# A nanobody against a bacterial DUF4440 protein

The target is a bacterial DUF4440 domain-containing protein: MVLPPELARVLTDYEAYWKAGDAAALARLFTDDGFVLPPGQPLVRGRAAIQKLYTGPGSPLSLRAFAYAMHGKVGYIIGGFSPERGTPDEGKFTLTLRKDKHGRWLIVSDMDNFNRRRP

The starting nanobody, numbered sequentially along its chain: QVQLQESGGGLVQAGGSLRLSCAASGRTDDDLRVAWFRQTPGKEREFVAAIFWSDGYTLYADSVKGRLTISRGNAKNTVSLQMNVLKPDDTAVYYCAASLFMSASKYDYWGQGTQVTVSS

A model of the two together, with the target as the first chain:
Amino acid sequence: MVLPPELARVLTDYEAYWKAGDAAALARLFTDDGFVLPPGQPLVRGRAAIQKLYTGPGSPLSLRAFAYAMHGKVGYIIGGFSPERGTPDEGKFTLTLRKDKHGRWLIVSDMDNFNRRRP
Amino acid sequence: QVQLQESGGGLVQAGGSLRLSCAASGRTDDDLRVAWFRQTPGKEREFVAAIFWSDGYTLYADSVKGRLTISRGNAKNTVSLQMNVLKPDDTAVYYCAASLFMSASKYDYWGQGTQVTVSS
């Protein structure tokens, strides 16, 4: 799957900041009132809370897009994540996106869960 | 918090075998995701293998498929990496990493590493 450059940058920046452990940069990929919907935990809302959620050491990450769409200032990406390109995905995600007044696509919500075979 | 301690590294000739172990202590449960990464100087850490503790599901990097096996160890809260048919390219510091299955996708806990050196 090939994403348009403006959407591809969202995933590329996410990977880079995740690997670097840069929680502030990760949080800035979200809208001011954005959401993270992590597996098995209550939702996390707003950049400050998202930055706190992501605080910690950097970790390897590879994101692959399976599908996307854009209409006006709203869009989405559906994809999978793994610890390294070329390995099977550990889980999958959906991103809801909005385009801001400067033309940047920001994450409104980020929901993921693991590809666990048994409960 | 979770603490991880690797053991089993050392020097081995090409074609030989080593068994690495990772012991987890602290607040652990059946939902741990445990992985091995390796790193050579000047490179990013490379994924080797992972196991989801609760159901035993495993993942392997292509570079080690068929030669390395990750498994739950005999002792509670241990994970093993059996390394067979070792190649000089397998020389690296091997790190154990873990995350709570119920947390974000990040590996939040890392061991100090154990050196594996494969001589030709």

Every structure and binding outcome described here is computed, not measured.

## The CDR loops and the target's Glu90, Phe114 and Arg116

The first trial combines D55G, F101I, S105D and Y107S, and predicted affinity is much lower. No reliable pose emerges. In the starting binder, Asp55 in CDR2 forms a salt bridge with the target's Arg116, while in CDR3 Phe101 rests on Phe114 and Arg116, Ser105 touches Phe81, and Tyr107 hydrogen-bonds to Ser59 and Glu90. Any of these could be missed.

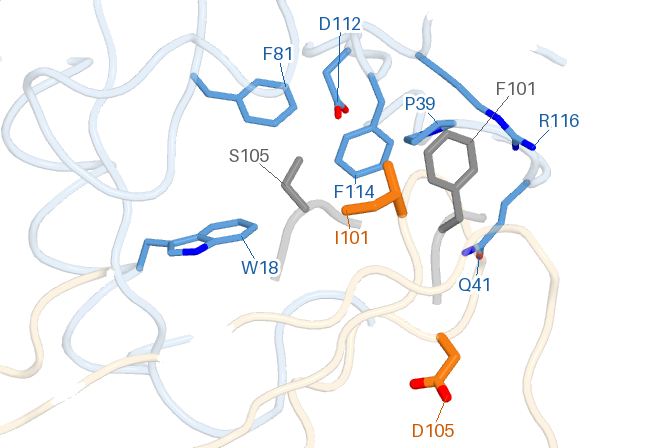
S105D and F101I overlaid on the earlier pose near Phe81, Asp112 and Phe114, with old side chains gray, new ones orange and target residues blue. Throughout, dashed lines are the polar contacts of just the one model drawn; some don't hold up in repeat predictions, and the text doesn't count them.

D55N, Y57K and Y107K also give a far poorer predicted binder, with no dependable placement. The binder's Tyr57 only grazed the target's Arg117, but removing an acid and adding two lysines plausibly suits this arginine-rich region badly.

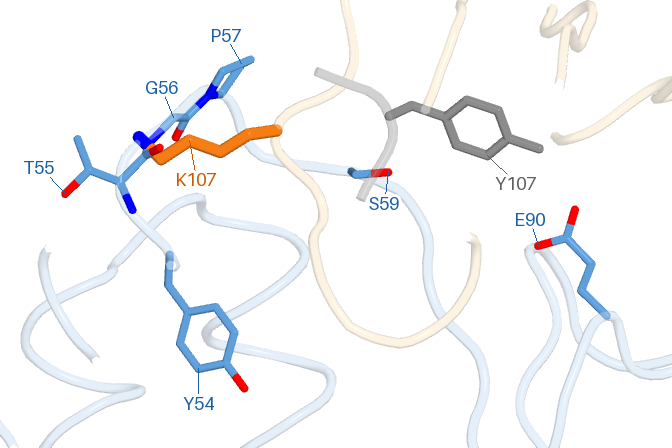
Y107K overlaid on the earlier pose near the target's Ser59 and Glu90.

Next come F101N and S103R in CDR3, which the calculation favors. Asn101 gives up the phenylalanine's packing, but Arg103 reaches further than serine, lying against the target's Pro38 and Tyr54 and hydrogen-bonding to the latter. That reach probably outweighs the loss. Both swaps are carried forward.

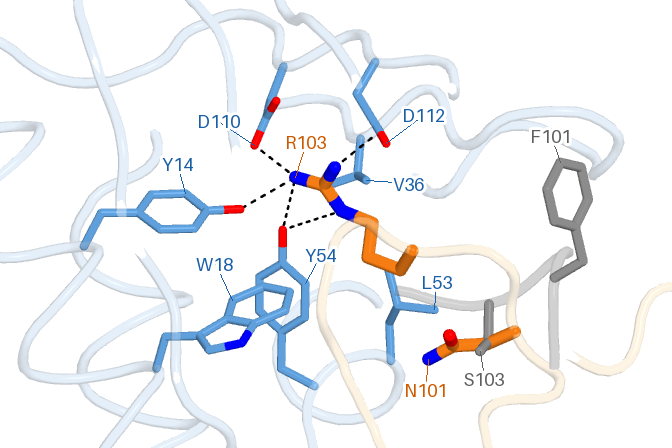
S103R and F101N, with the old binder overlaid on the new pose, near the target's Tyr54 and Asp112.

Adding R33S, F52L and Y107H is expected to hurt badly, and leaves the pose uncertain. The swaps remove the CDR1 salt bridge from Arg33 to the target's Glu90, and the Phe52 ring that covered the target's Phe114 and Arg116.

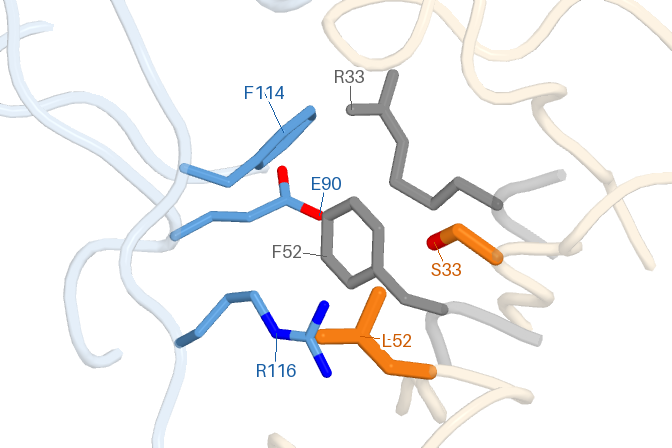
F52L and R33S near the target's Glu90, Phe114 and Arg116.

With D31Y, F52M, L59W and D108N, predicted affinity is lower. The binder's Tyr31 cannot replace aspartate's salt bridges to the target's Arg116 and Arg118. Met52 retains only Phe114, and Trp59, despite its bulk, keeps Glu90 while losing Pro83, Thr87 and Pro88. Position 108 is peripheral either way.

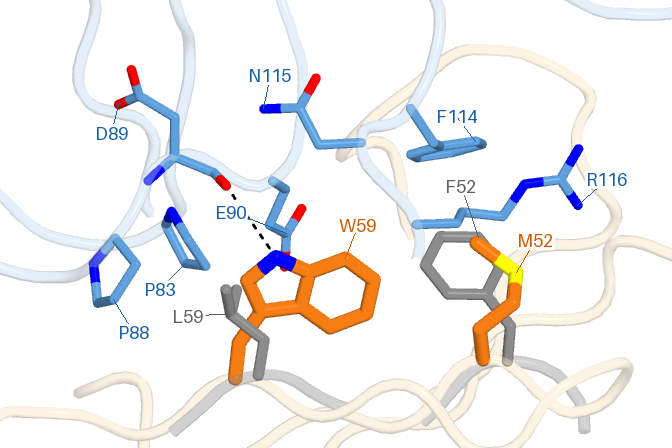
L59W and F52M near the target's Pro83, Glu90 and Phe114.

## CDR3 beside the target's Trp18 and Tyr54

L59Q, R103Y and D108N make a poorer predicted binder. The binder's Gln59 trades some packing for a hydrogen bond to the backbone of the target's Pro88. Tyr103 merely brushes Leu53, so a rigid ring seems unable to reproduce arginine's contacts with Pro38 and Tyr54.

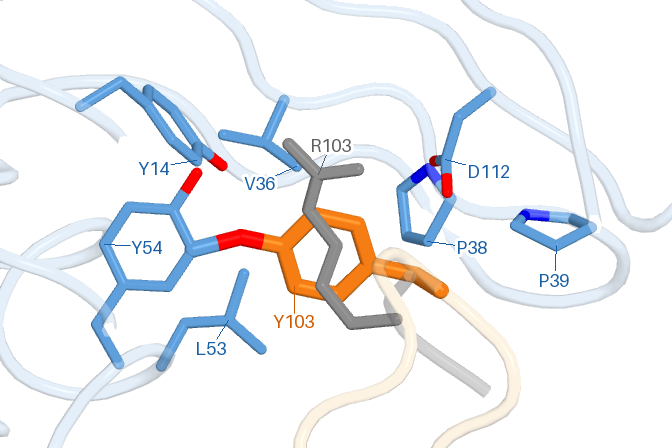
R103Y near the target's Pro38, Leu53 and Tyr54.

The calculation strongly disfavors S54Y, R103H and K106L, and finds no convincing pose. Besides replacing Arg103, the trial removes the binder's Ser54, a hydrogen-bond partner of the target's Arg116, and Lys106, which lay along Trp18 and Tyr54 and bonded to the Pro57 backbone. Leucine has no side-chain donor for that bond.

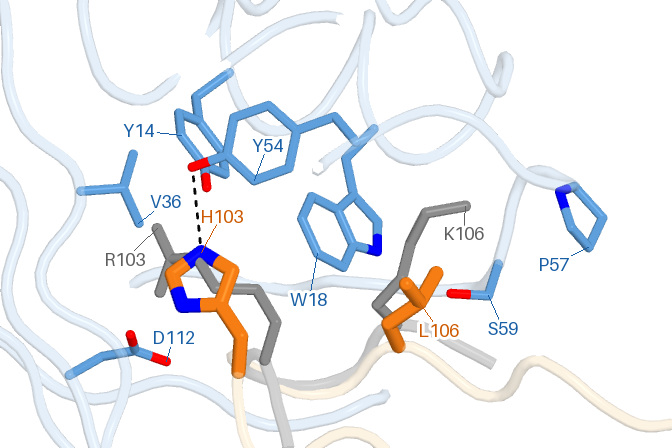
R103H and K106L near the target's Trp18, Tyr54 and Pro57.

S54D, D55Y, A104I and K106Y lower predicted affinity sharply, again without a trustworthy pose. The binder's Asp55 and Lys106 are both gone, and branched isoleucine may crowd the spot where Ala104 sat against the target's Trp18 and Phe81.

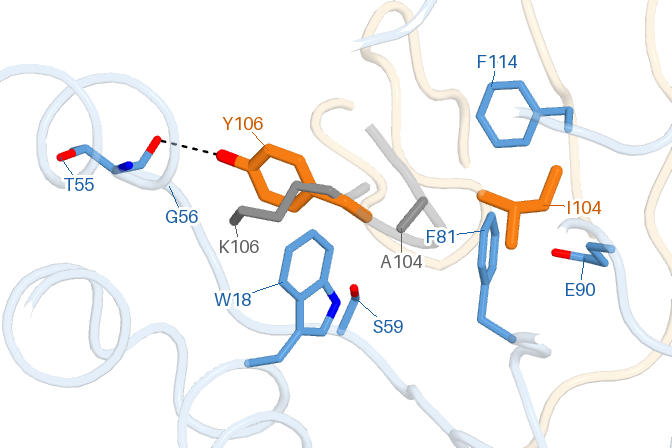
K106Y and A104I near the target's Trp18 and Phe81.

L32F, N101Y and S105K yield a much better predicted binder, in a shifted pose. In CDR1, Phe32 meets the target's Phe114, Arg116 and Pro119, where leucine had no lasting contact. Tyr101 lies on Pro39, Phe114 and Arg118. Lys105 exchanges serine's hydrogen bond to Glu90 for packing against Tyr14, Trp18, Leu61 and Phe81 and a salt bridge to Asp112. A long aliphatic chain with a charged tip suits such an aromatic pocket with an acid in reach.

The binder's framework Glu44 also pairs with the target's Lys19, although Asp31 and Ser54 lose their bonds to Arg116. The three swaps share the credit and enter the best design so far.

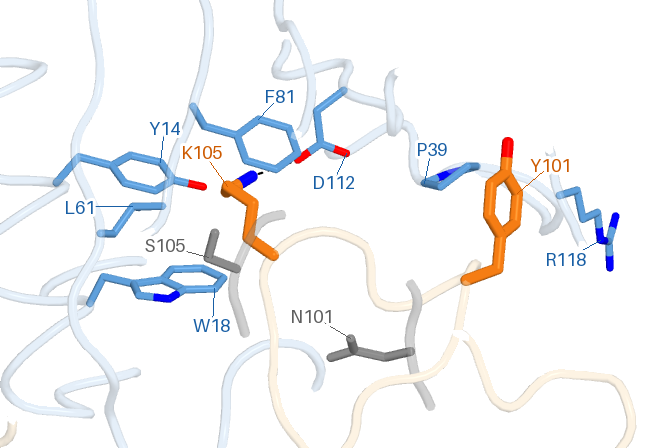
S105K and N101Y near the target's Trp18, Pro39, Phe81 and Asp112.

Predicted affinity is higher with F52H, Y101W, M102S and A104P. The binder's Ala104 touched only the target's Pro39, whereas proline adds Phe81, Asp112, Asn113 and Phe114 and may stiffen the loop. His52 hydrogen-bonds to Glu90 and stays on Arg116. Trp101 keeps Pro39 and Arg118, though both it and His52 leave Phe114. Ser102 still touches Gln41, without the earlier backbone bond. All four swaps are kept.

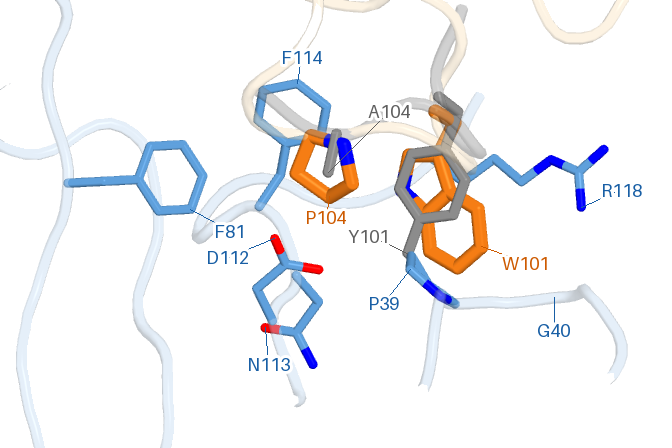
Y101W and A104P near the target's Pro39, Phe81, Phe114 and Arg118.

## The target's aromatic pocket and C-terminal tail

W101S, K105G and Y107N are expected to hurt greatly. The binder's Ser101 hardly reaches the target's Pro39, and Gly105 has no side chain to fill the pocket or pair with Asp112. A new hydrogen bond from Asn107 to the target's Ser59 seems small compensation.

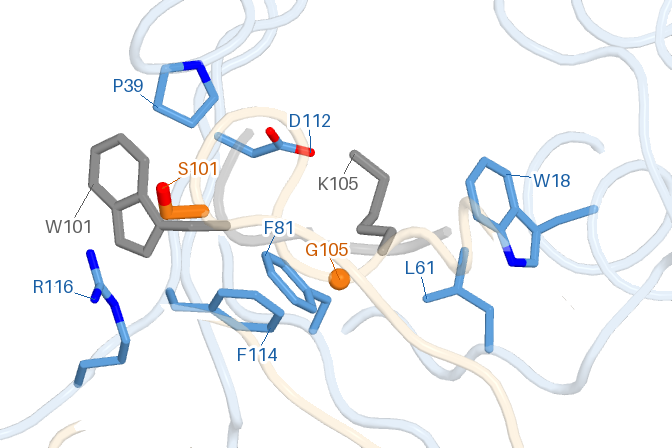
K105G and W101S near the target's Trp18, Pro39 and Asp112.

D55G with L100V is strongly disfavored by the calculation. Binder position 100 only skims the target's Phe114 before and after, so the likelier cause is the lost salt bridge from Asp55 to Arg116. CDR1 loosens too: Asp30 parts from the target's Arg118, and Phe32 from Phe114 and Pro119.

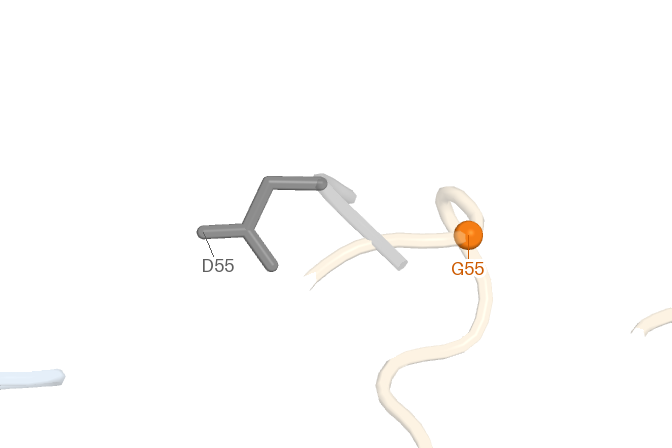
D55G, with the old binder overlaid on the new pose and no target residue close enough to draw.

F32L, H52F and W101S give a far poorer predicted binder, and the pose moves. The first two restore starting residues: the binder's Leu32 again makes no stable contact, and Phe52 lacks histidine's hydrogen bond to the target's Glu90. Ser101 touches Phe114 instead of Pro39 and Arg118. Two rings that held the target's tail have gone at once.

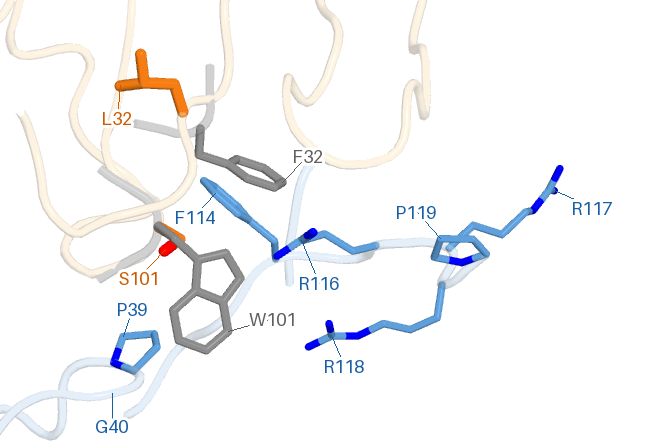
W101S and F32L near the target's Pro39, Phe114, Arg118 and Pro119.

After H52Y, S102P and K105N, predicted affinity is much lower. The binder's Tyr52 preserves the bond to the target's Glu90, and Pro102 stays on Gln41. Suspicion therefore falls on Asn105, which still touches Leu61 and Phe81 but, being short and neutral, loses the packing on Tyr14 and Trp18 and the salt bridge to Asp112.

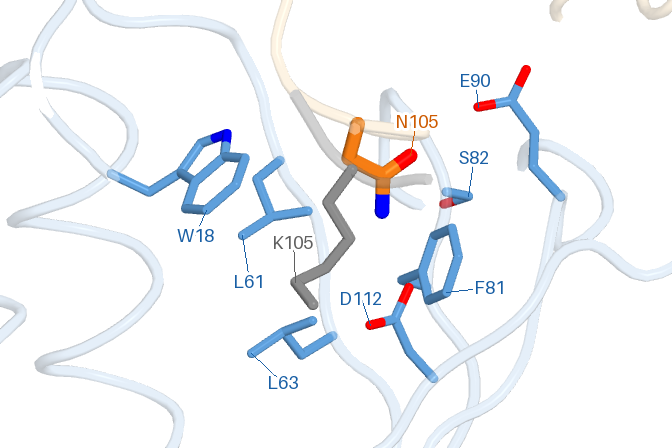
K105N near the target's Trp18, Leu61, Phe81 and Asp112.

The calculation heavily disfavors S54L and P104L. In a displaced pose, the binder's Leu104 meets the target's Val36, Pro38 and Asp112, abandoning Pro39, Phe81 and Phe114, while Leu54 loses serine's contact with Pro119. Proline's site may fit only a compact residue.

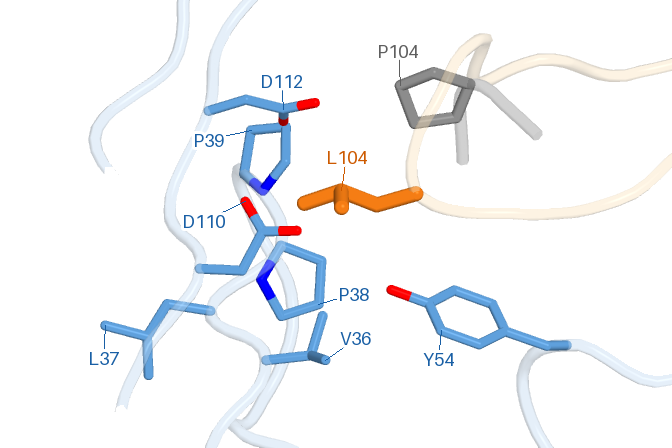
P104L, with the old binder overlaid on the new pose, near the target's Val36, Pro38 and Asp112.

D55L, P104N and K105S are expected to hurt considerably, and the nanobody docks differently. Its Asn104 hydrogen-bonds to the target's Tyr14, Tyr54, Asp110 and Asp112, but Leu55 and Ser105 make only glancing contacts. The new bonds apparently cannot replace two salt bridges and the pocket packing.

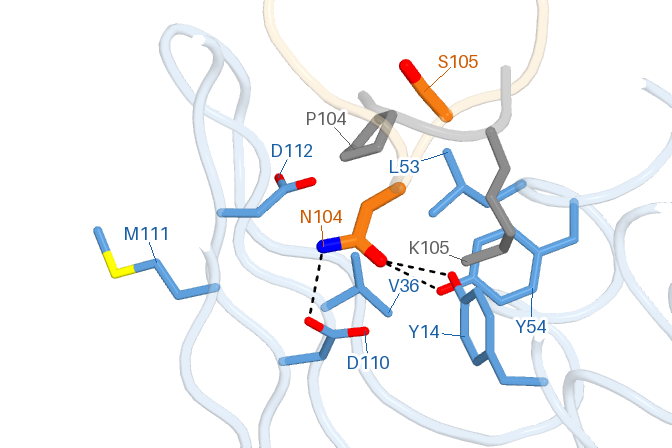
P104N and K105S, with the old binder overlaid on the new pose, near the target's Tyr14, Asp110 and Asp112.

With S54G, W101L, K105G and Y107F, predicted affinity is far lower and the pose shifts. The binder's Gly105 keeps only a backbone bond to the target's Trp18, Leu101 moves to Phe114, and Gly54 loses Pro119. Phe107 gains a backbone bond to the target's Ser59, probably too little to offset the vacated pocket.

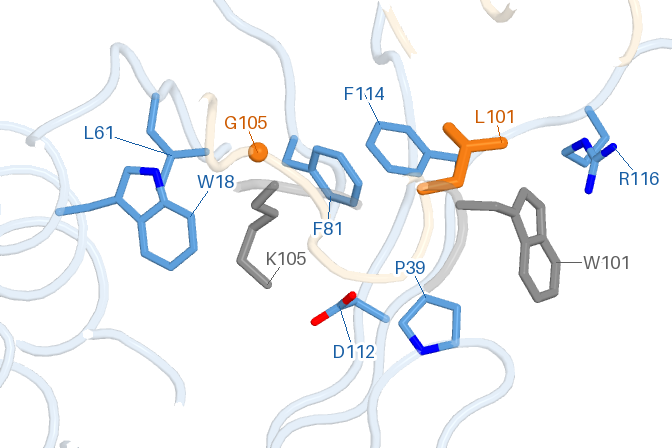
K105G and W101L near the target's Trp18, Phe81 and Phe114.

F32R, W101F and Y107W make a much poorer predicted binder. The binder's Phe101 preserves tryptophan's contacts, and Trp107 adds packing on the target's Ser59. The likelier problem is Arg32, which puts a positive charge near the target's Arg116 and Arg118 and holds no lasting contact. The binder's Asp30 also loses its salt bridge to Arg118.

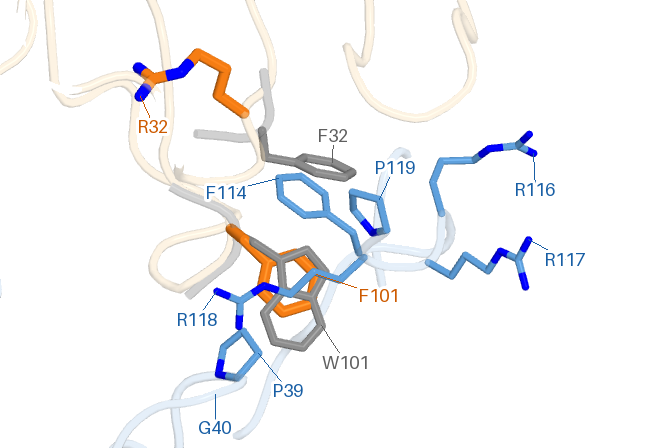
W101F and F32R near the target's Phe114, Arg116 and Arg118.

R33L, P104V, K105I and Y107Q are strongly disfavored, with no reliable pose to inspect. Hydrophobic replacements for the binder's Arg33 and Lys105 cannot pair with the target's Glu90 and Asp112, and the proline is lost as well.

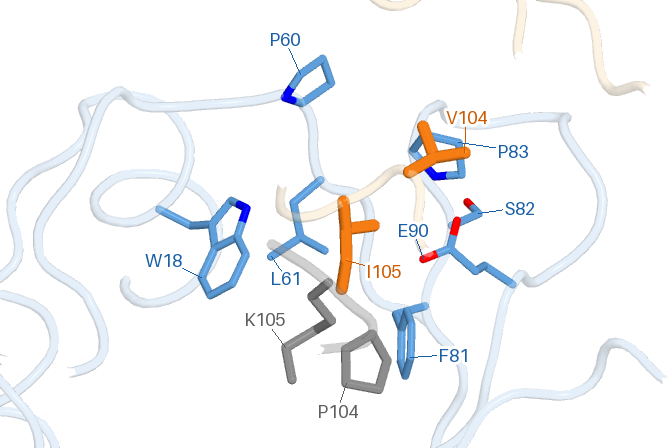
K105I and P104V near the target's Trp18, Leu61 and Phe81.

## What this target wants

The best design overall comes from the tenth trial and differs from the start by L32F, F52H, F101W, M102S, S103R, A104P and S105K. Its predicted affinity is much higher, and its interface is confidently modelled.

Its sequence is: QVQLQESGGGLVQAGGSLRLSCAASGRTDDDFRVAWFRQTPGKEREFVAAIHWSDGYTLYADSVKGRLTISRGNAKNTVSLQMNVLKPDDTAVYYCAASLWSRPKKYDYWGQGTQVTVSS

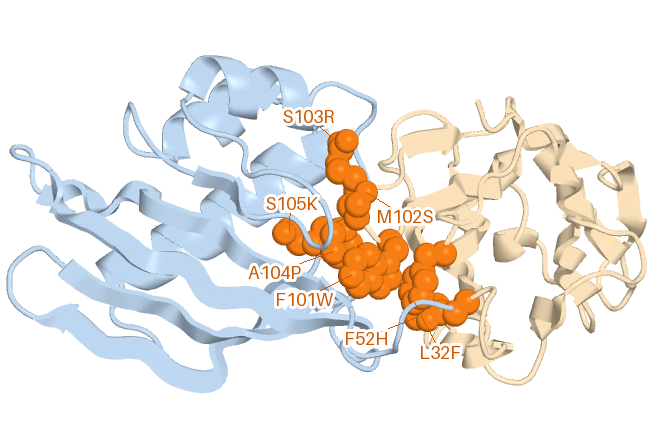
The final complex, with the target pale blue, the binder pale orange and side chains that differ from the start as orange spheres.

Because the swaps came in groups, each position's role is an inference. In CDR3, the predictions favor lysine at 105, packed among the target's Tyr14, Trp18, Leu61 and Phe81 and paired with Asp112, beside a compact proline at 104. They favor long basic side chains at 103 and 106, along the target's Leu53, Tyr54 and Trp18, and, in the final pose, an aromatic ring at 101 against Pro39 and Arg118.

In CDR1 and CDR2, they favor a ring at 32 against the target's Phe114 and tail, aspartates at 30 and 55 facing Arg118 and Arg116, and Arg33 and a hydrogen-bonding ring at 52 facing Glu90. The binder's framework Phe37, Phe47 and Trp110 add packing on nearby target loops, and its Glu44 pairs with Lys19.

The predictions argue against shortening or neutralizing the binder's Lys105, enlarging position 104, removing Asp55 or Arg33, and bringing positive charge toward the target's arginine-rich tail.